The target is a HEAT repeat domain-containing protein from Rikenellaceae.

Target sequence: MGTVKDTIHTTELDTAYLRGRQLLEKRKYAQALYVLHDYRDRNTAIALLSLGQDREALRILEALPATATSEYLRAIACSRLGRKAEGRRHFLEACRRDERMEYRAALDPEIDELLKN

Starting nanobody, numbered sequentially along the chain: QVQLQESGGGLVQAGGSLRLSCAASGTELIFSPSGWYRQAPGKERELVAGISLMRRTYYADSVKGRFTISRDNAKNTVYLQMNSLKPEDTAVYYCAVARGVSWLRESNYDYWGQGTQVTVSS

Every structure and outcome here is a model's prediction, not an experimental measurement.

If we swap in the G100S mutant, does the binder hold onto the target any differently? Yes, it is predicted to lose hold, so the starting design remains the incumbent. G100, in CDR3, only grazes target D112 and L115. Serine adds a small polar side chain, and the mutant cannot be placed confidently on the target. Such faint contacts do not explain the loss.

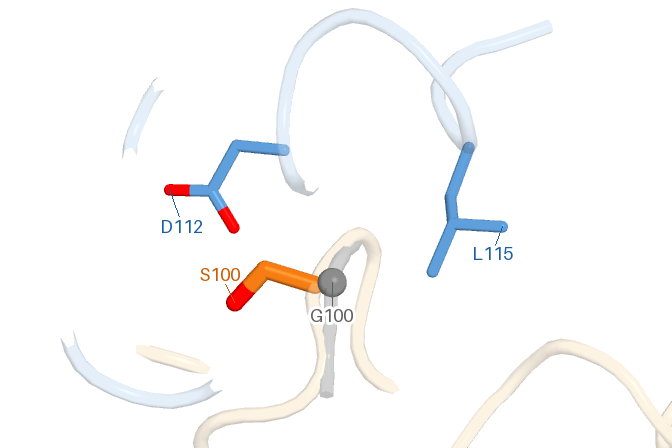
G100S beside target D112 and L115, with the old side chain gray, the new one orange and target residues blue. These views use one predicted model apiece and draw its polar contacts as dashes; the description keeps to bonds found in a majority of the models.

Might you tell me whether G26M with F31W makes this a weaker binder? Yes, weaker in the prediction. In CDR1, G26 brushes target N117, while F31 rests against target R88 and L92. With both enlarged, no reliable pose emerges. Tryptophan may be too bulky for that patch, but the methionine could equally be responsible.

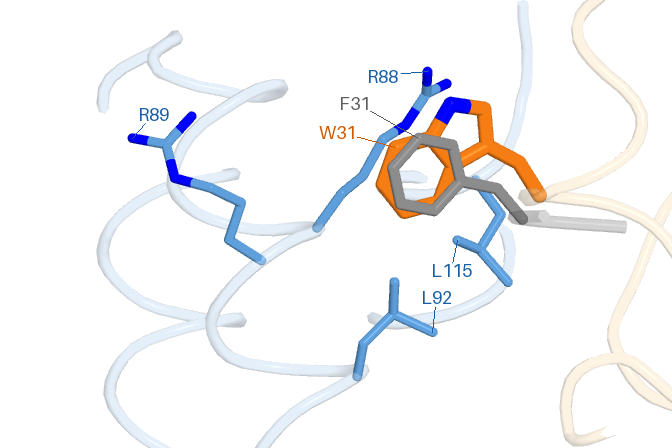
F31W with target R88, R89, L92 and L115.

Does G100F with Y111L hurt binding? Yes, it hurts predicted binding. Both CDR3 residues make only glancing contact, G100 with target D112 and L115, and Y111 with target N117. One position gains a ring and the other loses one, but the mutant's placement is too uncertain to show which matters.

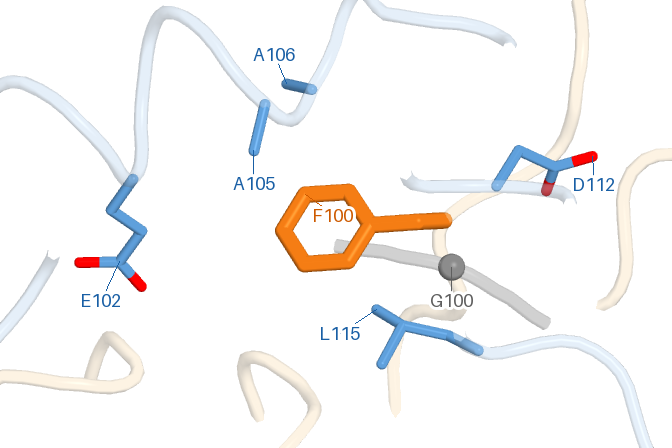
G100F with target E102, A105, A106, D112 and L115.

True or false: L53I with V101A would outperform the incumbent? True, by prediction, and the pair is carried forward. In CDR2, L53 packs against target F91 and makes a backbone hydrogen bond to target E102; isoleucine keeps only the bond. In CDR3, V101 lies against target F91, E102, A105 and A106, whereas alanine keeps only A105. Lost contacts are no obvious reason for a gain. Perhaps the loops settle with less strain, though neither substitution can take the credit alone.

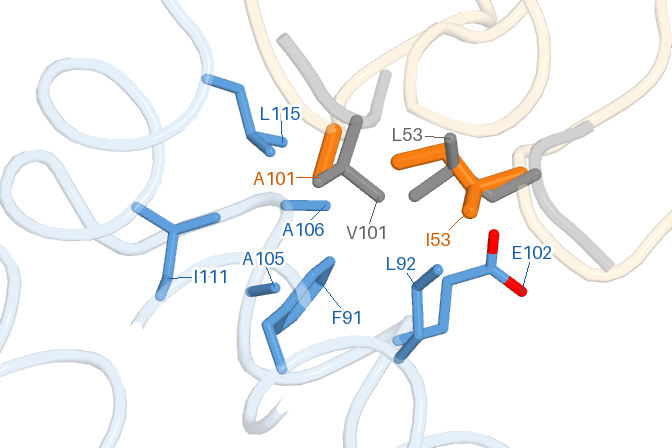
V101A and L53I with target F91, E102, A105, A106 and nearby residues.

If we bring in F31W and A101V, does the hold change? Yes, the modelled hold is far weaker. F31's packing against target R88 and L92, and A101's against target A105, give way to an uncertain pose. Both substitutions add bulk where the binder already meets the target, so crowding is a plausible cause.

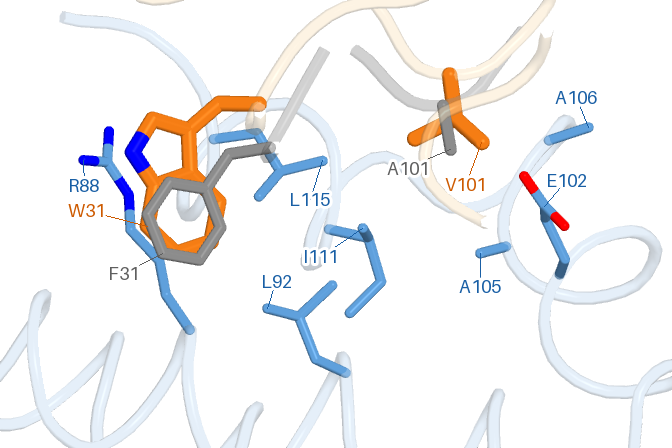
A101V and F31W with target R88, L92, A105 and nearby residues.

I wonder, do R99W and S102V make a weaker binder? Yes, a much weaker one is predicted. In CDR3, R99 skims target D112, L115 and K116, while S102 sits against target A106 and hydrogen-bonds to its backbone. The mutant has no dependable placement. Valine's side chain cannot form that bond, which may contribute, as may the large tryptophan ring.

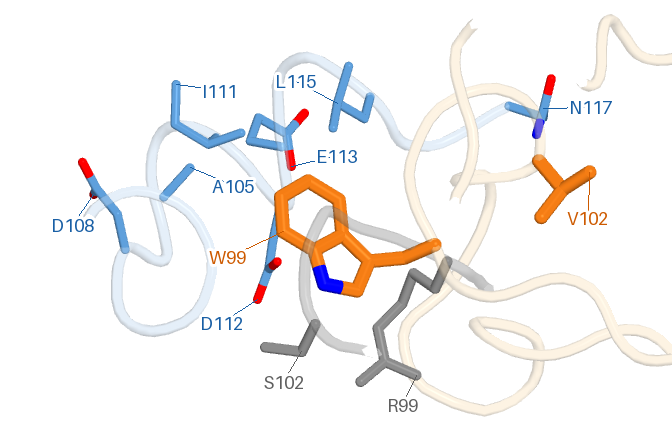
R99W and S102V laid onto the earlier design's pose, with target A105, D112, L115 and nearby residues.

Do R56N, G100Q and A101V together hurt binding? Yes, predicted binding suffers badly. R56, in CDR2, forms a salt bridge with target E102, which short, neutral asparagine cannot reproduce. Meanwhile CDR3 grows at G100, near target D112 and L115, and at A101, against target A105. With no trustworthy pose, we cannot separate lost charge from added bulk.

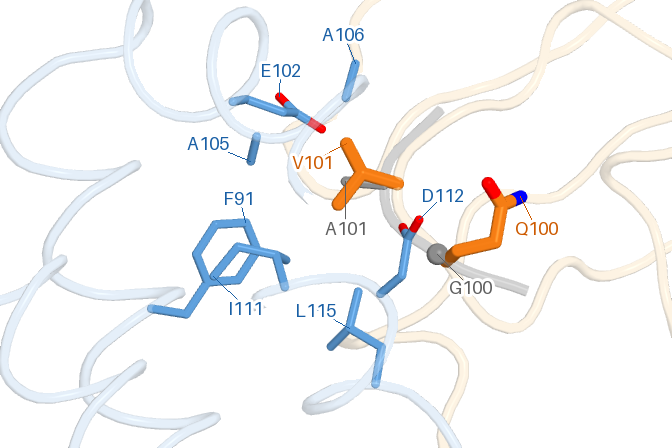
A101V and G100Q with target E102, A105, D112, L115 and nearby residues.

True or false: R56M with R99S would beat the incumbent? False, it is expected to underperform. Binder M56 lies along target E102 and Y103, but the salt bridge to E102 is gone. Binder S99 grazes target D112, L115 and K116 just as arginine does. The missing charge pair is thus the likelier cause, although the two substitutions arrive together.

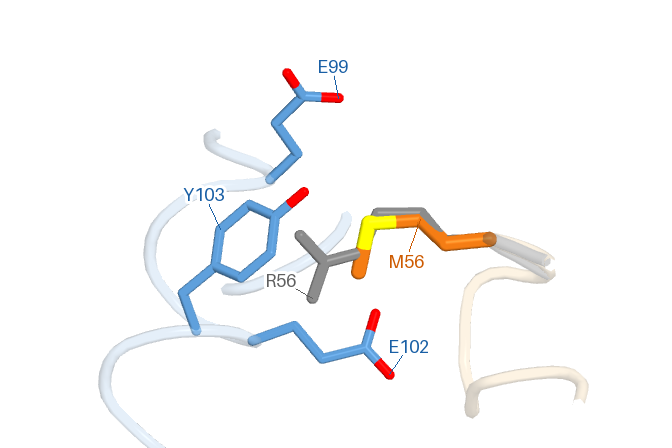
R56M with target E99, E102 and Y103.

Suppose we swap in S52T, G100S and A101S: does the binder hold on any differently? Yes, its computed hold is far poorer. S52, in CDR2, hydrogen-bonds to target E102; threonine keeps the hydroxyl but adds a methyl that might misalign it. The new serines put polar groups near target D112 and L115 and at the nonpolar contact with target A105. The pose is unresolved, so these remain suspicions.

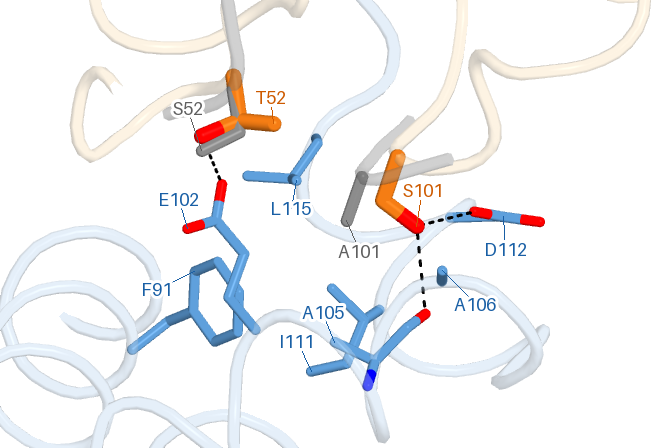
A101S and S52T with target F91, E102, A105 and nearby residues.

Would you say I30T makes this a weaker binder? Not weaker; it is predicted to be stronger, and becomes the incumbent. I30, in CDR1, presses against target L92, which the smaller, more polar threonine only brushes. This lone substitution suggests that hydrophobic packing here is dispensable, though the contacts do not explain why giving it up helps.

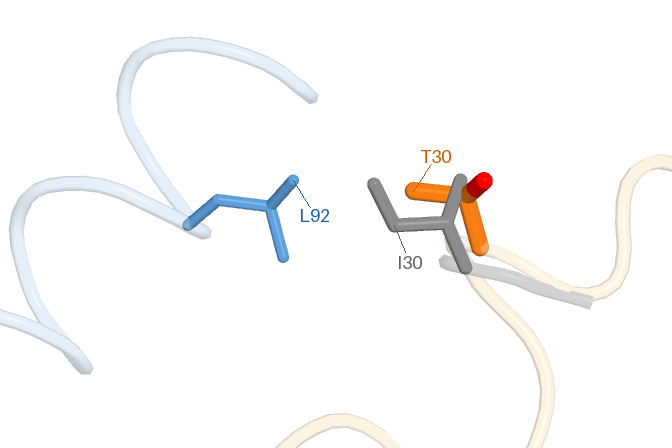
I30T beside target L92.

Does T27S with M54A hurt binding? Yes, severely, in the model. T27, in CDR1, hydrogen-bonds to target N117. M54, in CDR2, packs against target C95 and E102 and has a backbone hydrogen bond to the latter. The mutant finds no convincing pose. Serine retains a hydroxyl while alanine removes most of a long nonpolar side chain, so M54A is the more natural suspect, though unproven.

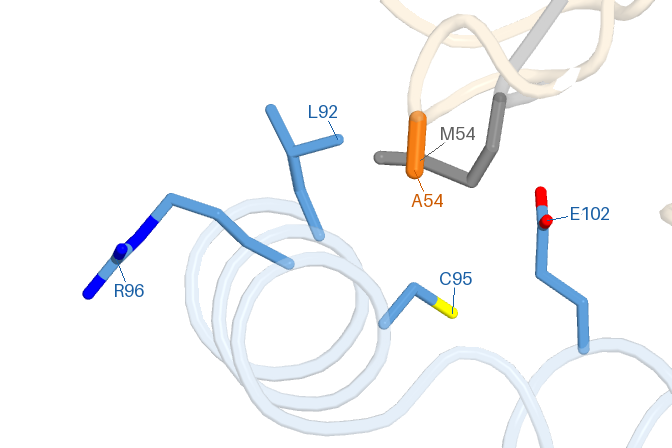
M54A with target L92, C95, R96 and E102.

True or false: R99G with N108D would outperform the incumbent? True, according to the prediction, and both CDR3 substitutions are kept. R99 lightly touches target L115 and K116; glycine does too, and also grazes target D112. Binder position 108 has no steady contact before or after. Binder S102 gains packing against target A106 but loses its hydrogen bond to that backbone. Extra loop flexibility, or less positive charge near target K116, might help, but the contacts do not settle it.

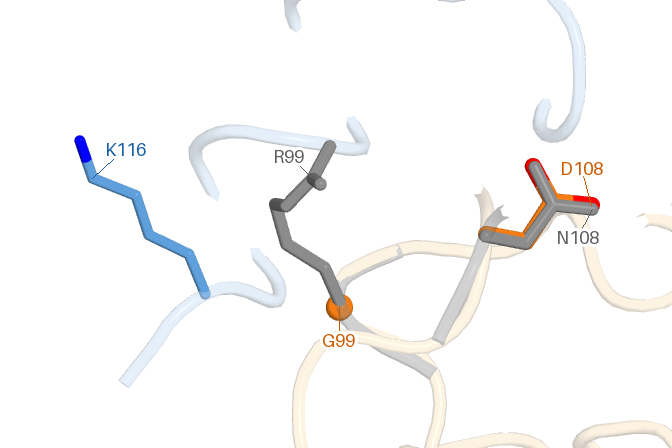
R99G and N108D with target K116.

If we swap in R56Y, does the grip change? Yes, the predicted grip loosens. Binder R56 lies against target E102 and Y103 and forms the salt bridge with E102. Tyrosine instead packs against and hydrogen-bonds to target E99, while binder M54 picks up target R96. These new contacts apparently cannot replace a long, positive side chain paired with target E102.

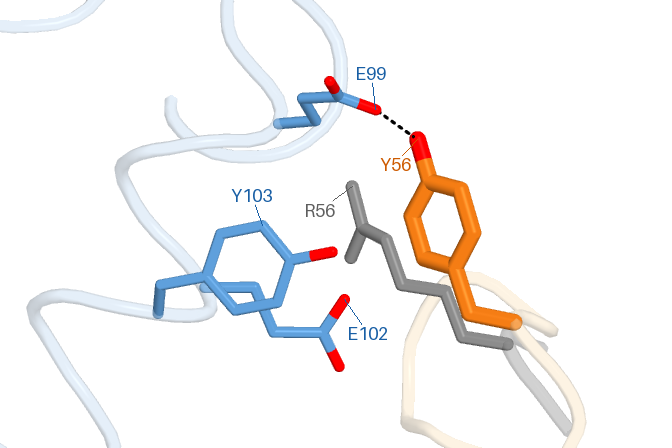
R56Y with target E99, E102 and Y103.

Can you tell me whether E28D, G100K and S102N make a weaker binder? Stronger, in fact, as computed, and this mutant becomes the incumbent. Position 28, in CDR1, makes no lasting contact either way, and binder K100 only grazes target D112 and L115, as glycine does. Binder N102 keeps serine's packing against target A106 and adds a hydrogen bond to its backbone, while binder M54 gains packing against target R96. The amide's longer reach is an attractive explanation, but it is not tested alone. Evidently position 100 need not be glycine.

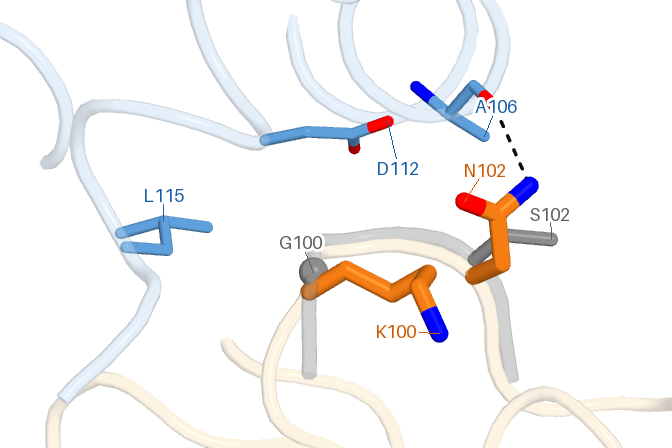
S102N and G100K with target A106, D112 and L115.

Do F31L, G99R and Y111V hurt binding? Yes, predicted binding falls sharply. Binder L31 still meets target R88 and L92, though without a flat aromatic face. Binder R99 adds target N117 to glycine's faint contacts, and binder V111 loses tyrosine's light touch on N117. These modest shifts do not explain so large a drop.

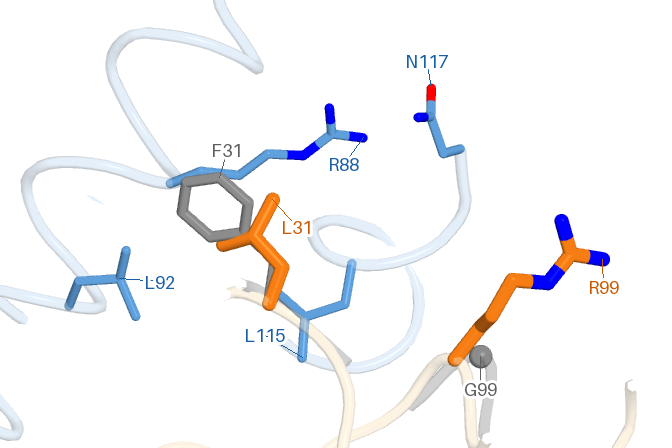
F31L and G99R with target R88, L92, L115 and N117.

True or false: T27A, G99R and K100R together would beat the incumbent? False, they are predicted to fall far short. Alanine at binder position 27 loses the hydrogen bond to target N117 and merely brushes it. Binder R99 now packs against target K116, bringing like charges together, while binder R100 keeps lysine's faint contacts. The lost bond or the repulsion may outweigh a new salt bridge between binder R56 and target E99.

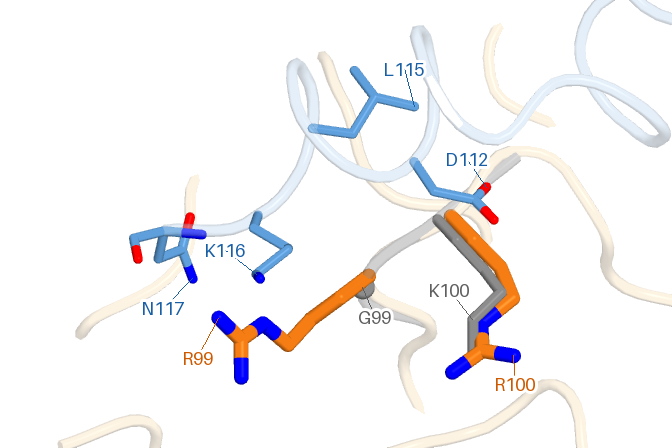
G99R and K100R with target D112, L115, K116 and N117.

The best design therefore carries E28D, I30T, L53I, R99G, G100K, V101A, S102N and N108D. It is predicted to bind far better than the start, with moderate confidence in the modelled interface.

Final sequence: QVQLQESGGGLVQAGGSLRLSCAASGTDLTFSPSGWYRQAPGKERELVAGISIMRRTYYADSVKGRFTISRDNAKNTVYLQMNSLKPEDTAVYYCAVAGKANWLRESDYDYWGQGTQVTVSS

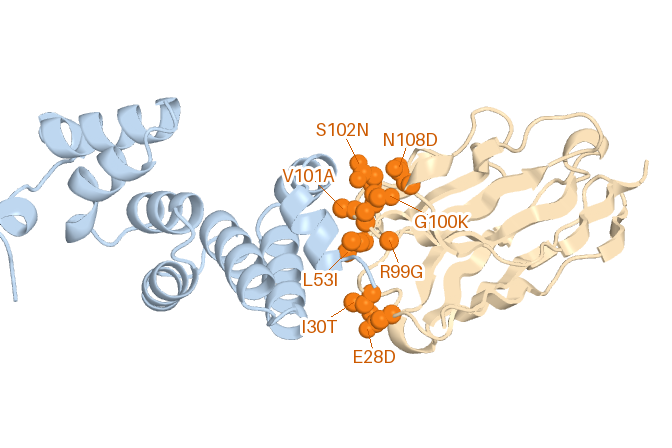
The whole final complex, with the target pale blue, the binder pale orange and side chains that differ from the start as orange spheres.

So what does this target want from a binder? The predictions favor a CDR2 built around target E102: a hydroxyl from S52, backbone hydrogen bonds from I53 and M54, and arginine at 56, although its salt bridge is not among the final model's main contacts. The long side chain of binder M54 also covers target C95 and R96. In CDR1, they favor T27 bonding to target N117, F31's ring against target R88 and L92, and threonine over isoleucine at 30. In CDR3, they favor glycine at 99, a small alanine at 101 against target A105, and a polar residue at 102 that reaches the backbone of target A106.

They disfavor neutral replacements at binder position 56. Less certainly, since the evidence comes from combined substitutions, they also disfavor tryptophan or leucine at 31, valine or serine at 101, large residues at 99, and trimming T27 or M54.